# A minibinder against a bacterial DUF3284 domain-containing protein

Target sequence: MNKETFSFELVDRDKPEIVIKNSLRQIDEATRGYVKGNIEKYDGKIRSYKKNFGLVIPTLQQEVTVDIQKDLGEQNNEDYKYEVFLTVKGLEHYKYRMMFVNHGTLSYPVTIVMNDSLAVEYSGGQMKDIFWIESMKALEELMSRVINSNTMESLIQKLINESLRQEIKN

Starting minibinder, 67 residues: MRFFTDLDDKGYLYIKKEELEEGKKLIEEMKKEGFIFASEADFDEDTNEIYIQIFDDPFEVLSFVER

Predicted complex (target, then binder):
């Protein structure tokens, strides 16, 4: 192991949850506060509804719980689970869940389990909703692409419209 | 009680255990209005919540719930 093997420049400075929180502010700003992006700790099981781990089961499409917890050799993780969701002014009981986020003590890599419609656009039409994000820069790029996606813009416009309908009823 | 559009783009009604009677009443009321629910509810042991899928358009559900 040589002295030249390692770099001493700080990379991946910010924790994943901070990177995501900062990215979500774009939504609040662009919508004048009508739609807010949120990230919160999540206590439940992370679920994926597009589980295709190479199994071809013709009988049904069923919800599959994603077990992201690694075995003994890879585990130092696991209480760092978050849900990312939109809330809407005037719709106090509604959430739109964008993704689940999971990472270990070392912060990166980050596992993202993404909403089906967002994932299809992000992946270029692939049948996957689970993404492994290895760095802060890659996470920033993911968040930027998702937030600025055509699917997100269309959704946010519908949510703004519904919020405005609620204001008129008052 | 909360209503989500979840990762599968489907609507779910989440009912905490302490809200069970209010949740049943809401479900009956919605069924009378023509909303269609899954035949069975599921339970999340980690969050201690009962959840049931609603097959109708999420925004039609919201218009009813938020009225």
């Amino acid at each position: 192991m040589n002295k030249e093997t390692f770099s001493f420049e700080l990379v991946d400075r910010d924790k994943p949850e901070i990177v995501i929180k900062n990215s979500l502010r774009q939504i609040d700003e662009a919508t004048r506060g009508y739609v807010k992006g949120n990230i919160e700790k999540y206590d439940g099981k992370i679920r994926s509804y597009k589980k295709n781990f190479g199994l071809v089961i013709p009988t049904l499409q069923q919800e599959v719980t994603v077990d992201i917890q690694k075995d003994l050799g890879e585990q130092n993780n696991e209480d760092y689970k978050y849900e990312v969701f939109l809330t809407v002014k005037g719709l106090e009981h509604y959430k739109y869940r964008m993704m689940f986020v999971n990472h270990g003590t070392l912060s990166y890599p980050v596992t993202i389990v993404m909403n089906d419609s967002l994932a299809v656009e992000y992946s270029g039409g692939q049948m996957k909703d689970i993404f492994w994000i290895e760095s802060m820069k890659a996470l920033e790029e993911l968040m930027s692409r998702v937030i600025n996606s055509n699917t997100m813009e269309s959704l946010i416009q519908k949510l703004i419209n519904e919020s405005l309908r609620q204001e008129i009823k008052n | 009680m909360r209503f989500f559009t979840d990762l599968d783009d489907k609507g779910y009604l989440y009912i905490k255990k302490e809200e069970l009677e209010e949740g049943k009443k809401l479900i009956e009321e919605m069924k009378k209005e023509g909303f269609i629910f899954a035949s069975e509810a599921d339970f999340d042991e980690d969050t201690n919540e009962i959840y049931i899928q609603i097959f109708d358009d999420p925004f039609e559900v919201l218009s009813f719930v938020e009225r």

The site centers on a target strand running through Tyr94, Lys95, Tyr96 and Arg97. The binder's first strand pairs with it through backbone hydrogen bonds from Phe3 and Thr5, and the following loop sets Leu7 against target Phe100 and Val113. On one flank, binder Asp44 and Asp46 meet the target loop bearing Lys45 and Arg47. On the other, the binder's second helix reaches target Leu91, Tyr94, Lys158 and Leu159.

All structures and effects on binding described here are computed, not measured. Each design is built on the best one so far, which we call the baseline.

## Design 1: F4Q

With F4Q, predicted affinity improves greatly over the starting design. Phe4, in the binder's first strand, lies against target Lys95 and Arg97, whereas glutamine touches only Lys95. A polar side chain may suit these charged neighbors better than a ring, though no new contact explains the gain. F4Q enters the baseline.

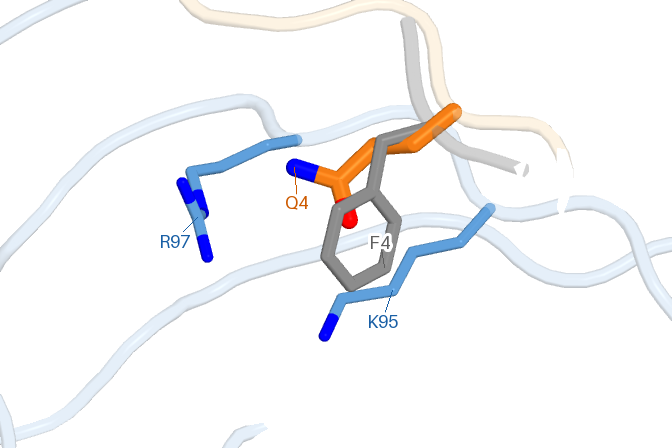
F4Q beside target Lys95 and Arg97, with the old side chain in gray, the new one in orange and target residues in blue. Each close-up shows one of several predicted models, with close polar atoms joined by dashes; the description keeps to bonds found in a majority of the models.

## Design 2: D8N

The D8N variant is predicted to bind much less strongly than the baseline. Asp8 sits in the loop after the first strand and rests against target Tyr49. With asparagine, the binder cannot be placed reliably. The two side chains are similar in shape, which suggests that the negative charge matters, and Asp8 stays.

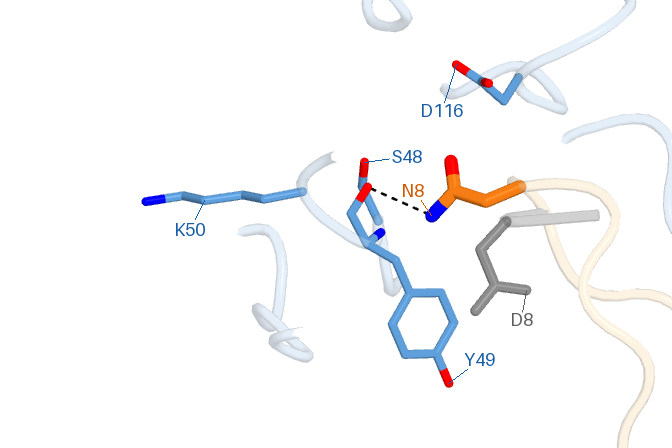
D8N with target Ser48, Tyr49, Lys50 and Asp116.

## Design 3: L7Y

For the binder carrying L7Y, modelled association is strongly disfavored relative to the baseline. Leu7 nestles among target Tyr49, Arg97, Met99, Phe100, Val113 and Asn115, while its backbone bonds to that of Asp116. The variant has no dependable pose, plausibly because this partly hydrophobic pocket fits leucine too closely to accept a phenol ring. Leucine is kept.

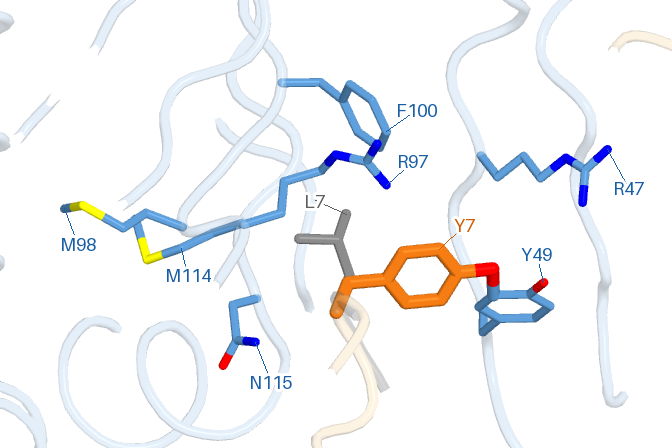
L7Y among target residues including Tyr49, Arg97, Phe100 and Asn115.

## Design 4: D8F

D8F leaves predicted affinity far below the baseline and is dropped. A ring might in principle stack on target Tyr49, which Asp8 touches, but no convincing complex emerges. As with asparagine, losing the carboxylate may be the cost.

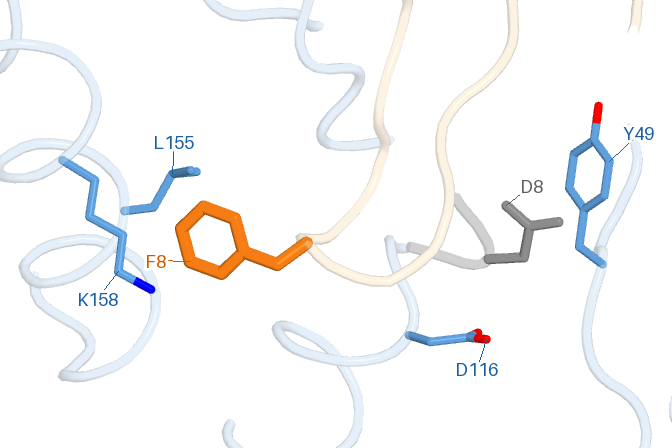
D8F laid onto the earlier design's pose, with target Tyr49, Asp116, Leu155 and Lys158.

## Design 5: F3Y

It seems from the prediction that the F3Y variant binds far less strongly than the baseline. Phe3 makes backbone hydrogen bonds with target His93 and Lys95 and leans on Tyr94. Adding a hydroxyl leaves the binder's position uncertain, a result those contacts do not explain. The baseline is unchanged.

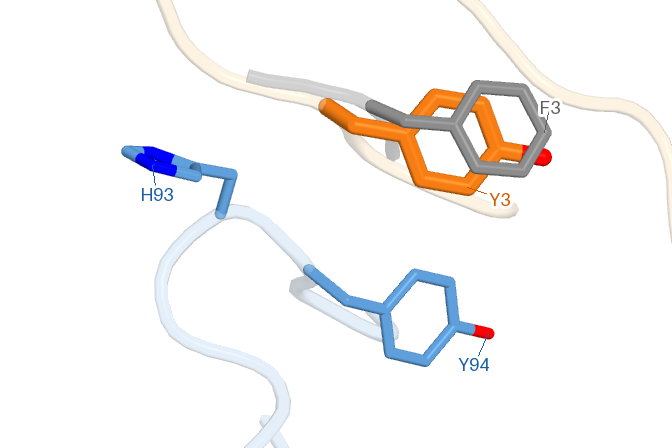
F3Y superimposed on the earlier design's pose, beside target His93 and Tyr94.

## Design 6: T5K

With T5K, computed association is heavily disfavored relative to the baseline. Thr5 pairs its backbone with target Lys95 and Arg97, contacts Tyr94 and Tyr96, and hydrogen-bonds to Tyr94. The lysine variant does not dock reliably. Threonine favors strand geometry and holds a hydroxyl near the backbone, roles a long, flexible cation probably cannot fill. Thr5 remains.

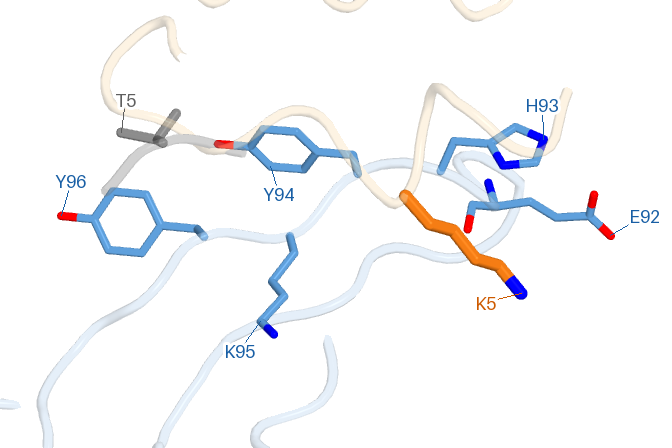
T5K laid onto the earlier design's pose, along target Glu92 through Tyr96.

## Design 7: L7I/F59Y

Predicted affinity falls sharply from the baseline with L7I/F59Y, so neither mutation is kept. Leu7 occupies the pocket by target Phe100, and Phe59, in the second helix, lies against target Lys158 and Leu159. Isoleucine branches closer to the backbone, and tyrosine adds polarity to a largely nonpolar contact. Either could be responsible, and there is no trustworthy pose to inspect.

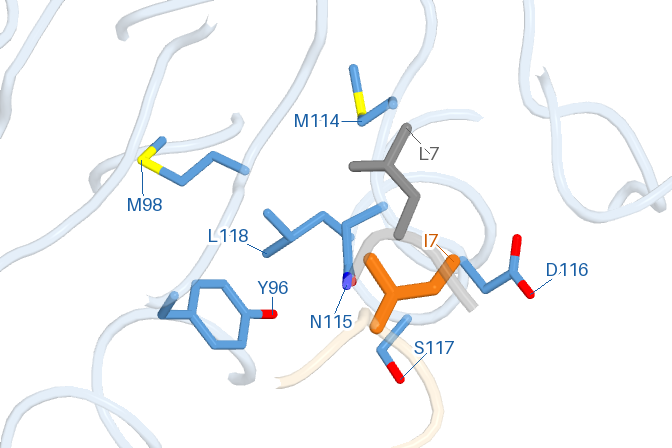
L7I overlaid on the earlier design's pose, with target residues including Tyr96, Met98, Asn115 and Asp116.

## Design 8: E66I

The E66I variant is expected to bind much more weakly than the baseline. Glu66, near the end of the second helix, touches target Leu91 and hydrogen-bonds to the backbone of Glu92 and His93. An isoleucine side chain cannot make such bonds, which may be why the complex becomes poorly defined. Glu66 is retained.

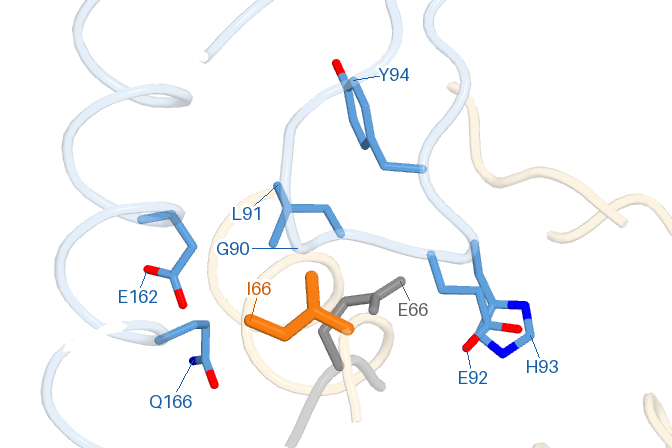
E66I with target Gly90 through Tyr94, Glu162 and Gln166.

## Design 9: T5K/E66N

For T5K/E66N, modelled association is far less favorable than for the baseline. The pair alters both the threonine against target Tyr94 and Tyr96 and the glutamate reaching the Glu92 and His93 backbone, and no clear binding mode results. T5K was already costly alone, so this says little about E66N. Both are set aside.

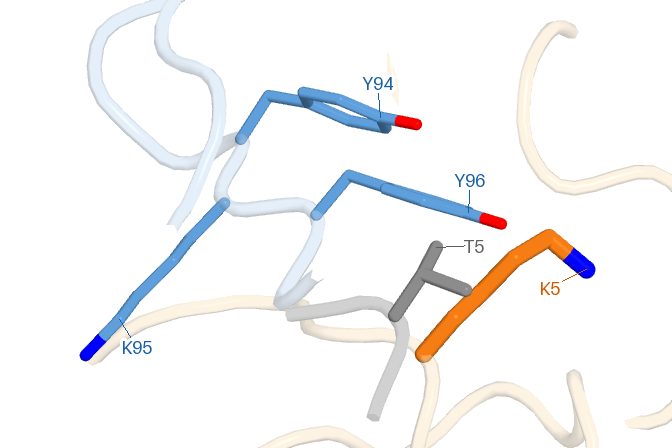
T5K beside target Tyr94, Lys95 and Tyr96.

## Design 10: L7S/R67Q

With L7S/R67Q, predicted affinity is greatly diminished, and the baseline stands. The variant's placement is unreliable, so we have only the old contacts. Leu7 fills a pocket, while the binder's terminal Arg67 only grazes target Lys169. Losing leucine's hydrophobic bulk is the likelier cause, although the mutations are not tested separately.

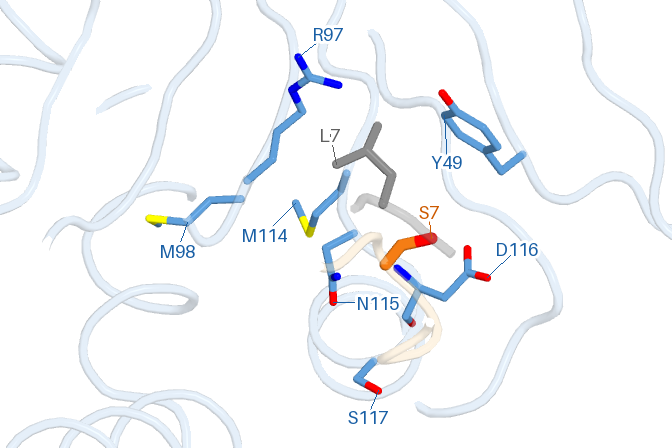
L7S laid onto the earlier design's pose, with target residues including Tyr49, Arg97, Met98 and Asn115.

## Design 11: D46Y

The D46Y variant is computed to bind far less strongly than the baseline. Tyrosine preserves this binder loop's contact with target Gly44 and Lys45, but gives up a hydrogen bond to the Lys45 backbone and a salt bridge to Arg47. A bond gained between binder Asp9 and target Tyr96 apparently does not compensate. This basic target loop seems to prefer an acidic partner, and Asp46 stays.

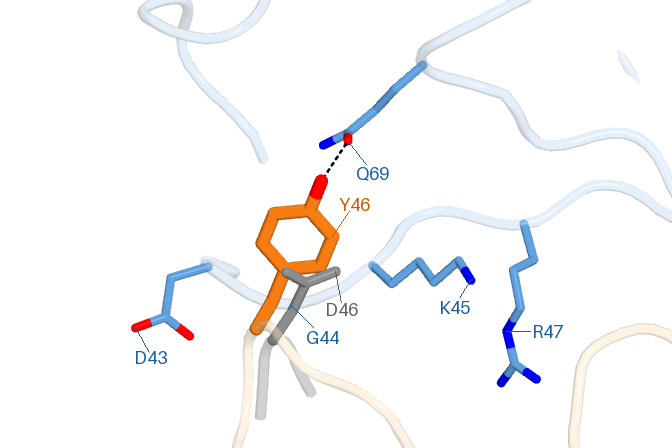
D46Y with target Asp43, Gly44, Lys45, Arg47 and Gln69.

## Design 12: F3W

For the binder carrying F3W, predicted association is strongly disfavored relative to the baseline. Phe3 sits against target Tyr94 within the strand pairing, whereas the tryptophan variant finds no well-defined position. The indole may be too bulky, but that is a guess. The mutation is discarded.

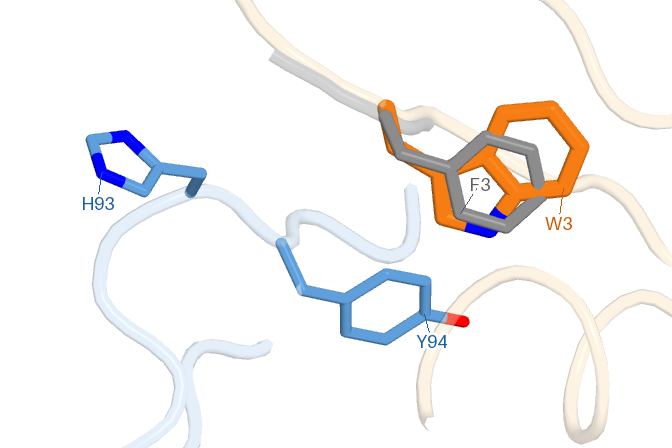
F3W superimposed on the earlier design's pose, near target His93 and Tyr94.

## Design 13: F3I/D9K

F3I/D9K puts computed affinity far below the baseline and is not carried forward. It removes the ring beside target Tyr94 and reverses the charge of binder Asp9, which hydrogen-bonds from the second strand to target Asn115 and Ser117. Lysine's side chain cannot accept hydrogen bonds as aspartate's does, but with two mutations and an uncertain pose, the blame cannot be assigned.

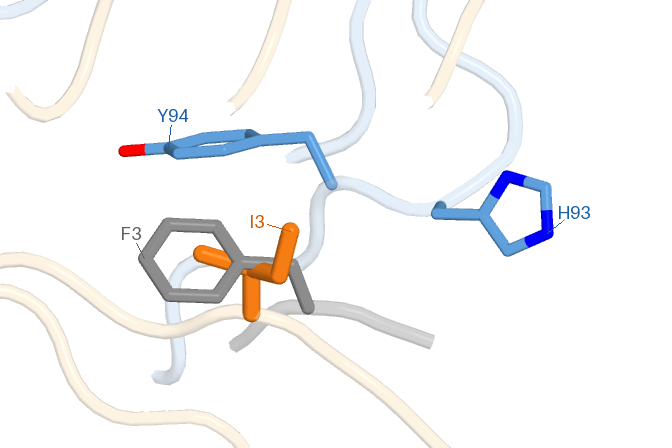
F3I beside target His93 and Tyr94.

## Design 14: D44E/F59M

The D44E/F59M variant is predicted to bind much more strongly than the baseline. Asp44, in the third strand, only brushes target Arg47 in the baseline, while glutamate, one methylene longer, forms a salt bridge with it. Met59 keeps phenylalanine's contacts with target Lys158 and Leu159, and its flexibility may give a closer fit. Neither mutation can be credited alone, and both join the baseline.

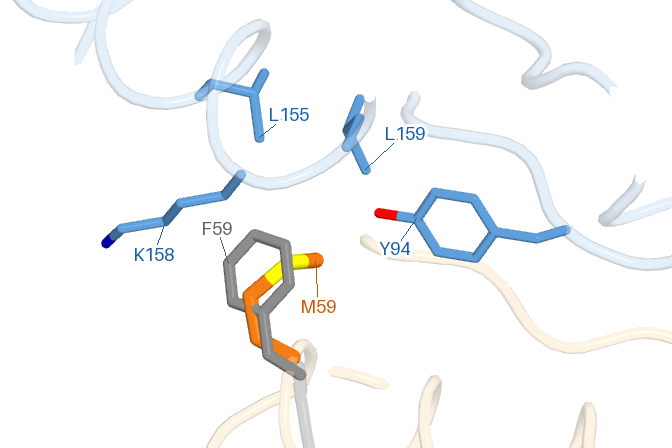
F59M with target Tyr94, Leu155, Lys158 and Leu159.

## Design 15: E66N

With E66N, modelled association is heavily disfavored relative to the new baseline. Here Glu66 simply rests on target Leu91, yet the asparagine variant cannot be positioned with confidence. Taken with E66I, this suggests that glutamate's reach, its charge or both are important. Glu66 stays.

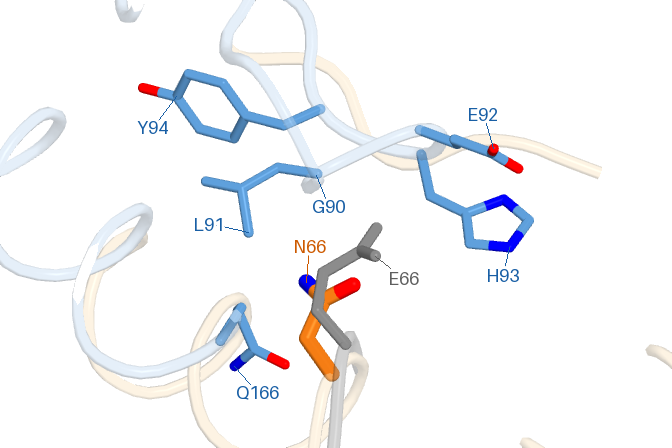
E66N with target Gly90 through Tyr94 and Gln166.

## Design 16: G11F

G11F improves predicted affinity over the baseline. Gly11, in the second strand, has no consistent contact with the target, while phenylalanine reaches target Tyr94. Elsewhere, binder Tyr51 gains a hydrogen bond to target Arg47, binder Phe3 comes away from Tyr94, and binder Asp6 and Leu7 lose touch with target Tyr49. The new aromatic contact plausibly outweighs these losses, and G11F is carried forward.

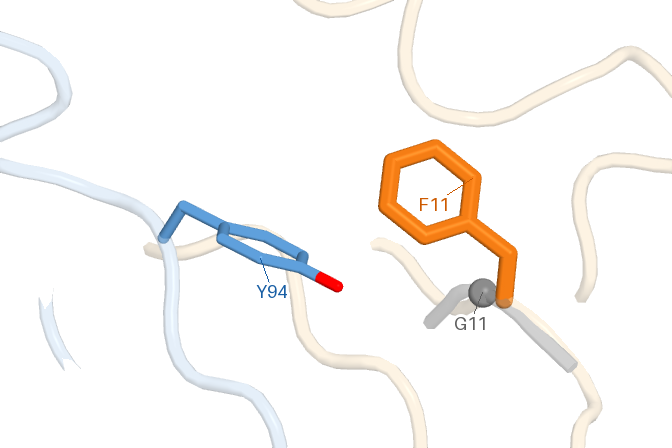
G11F beside target Tyr94.

## Design 17: D8W

It seems from the model that the D8W variant binds less strongly than the baseline. Asp8 touches and hydrogen-bonds to target Tyr49. Tryptophan loses that bond but spreads over target Tyr49, Lys51, Gln61 and Asp116, bonding to Asp129 and, through a backbone hydrogen bond, to Asn115. Binder Asp6 and Asp9 also gain bonds to Asn115.

However, binder Leu7 loses its contacts with target Met98 and Met99 and its backbone bond to Asp116, and binder Asp42 approaches the like-charged target Glu63. The extra surface probably comes at the expense of leucine's seating, so more contact need not mean a better design. Asp8 is kept.

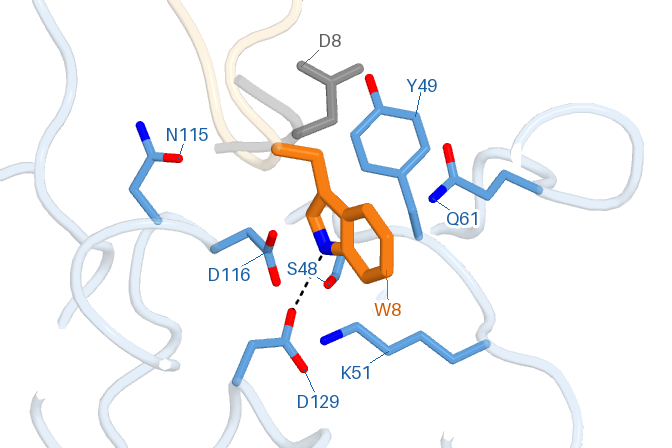
D8W among target residues including Tyr49, Lys51, Gln61, Asp116 and Asp129.

## Design 18: F3Y

For the binder carrying F3Y, predicted association is now favored over the baseline, and the mutation is kept. Tyr3 makes the same backbone bonds to target His93 and Lys95 as Phe3, and binder Tyr51 loses its bond to target Arg47, so the contacts do not explain the gain. The same mutation fared very poorly in design 5, before D44E/F59M and G11F. Perhaps position 3 can accommodate a hydroxyl once Phe11 has taken over its contact with target Tyr94.

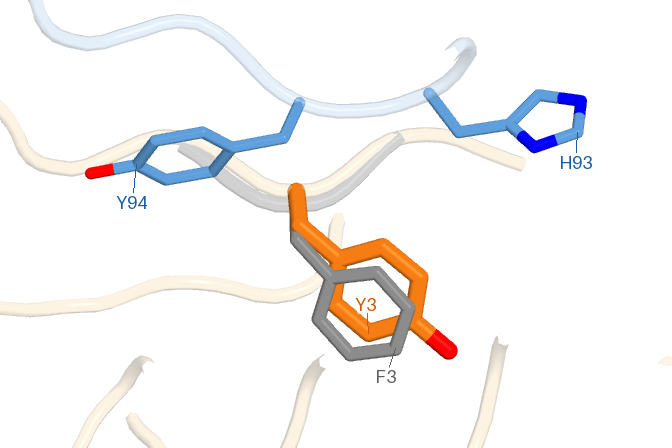
F3Y beside target His93 and Tyr94.

## The best design and what the target wants

The best design carries F3Y/F4Q/G11F/D44E/F59M. It is predicted to bind far more strongly than the start, and its interface is modelled with confidence.

Final sequence: MRYQTDLDDKFYLYIKKEELEEGKKLIEEMKKEGFIFASEADFEEDTNEIYIQIFDDPMEVLSFVER

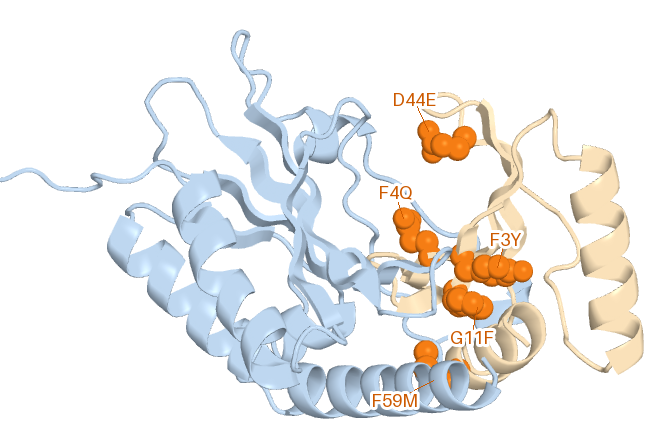
The whole final complex, with the target in pale blue, the binder in pale orange and side chains that differ from the start as orange spheres.

The predictions favor a binder strand paired with target His93 through Arg97, with threonine at binder position 5 and glutamine rather than phenylalanine at 4. Just beyond it, they favor leucine at 7 for the pocket around target Phe100 and Val113, and aspartate at 8 beside target Tyr49. Binder Asp9 adds hydrogen bonds to target Asn115 and Ser117, though it is never varied alone. Phenylalanine at 11 covers target Tyr94, and tyrosine at 3 is favored only in the later background that includes it.

On the flanks, the predictions favor acidic side chains at binder positions 44 and 46, facing the target's Lys45 and Arg47 loop, and glutamate at 66, by target Leu91 and His93. Methionine at 59 does well against target Lys158 and Leu159, with the caveat that it is tested only together with Glu44.

They argue against reshaping Leu7, putting lysine at 5 or tryptophan at 3, and removing the carboxylates at 8, 46 or 66. As position 3 shows, such verdicts can depend on the rest of the binder, so a rejected mutation may deserve another look once the surrounding interface has changed.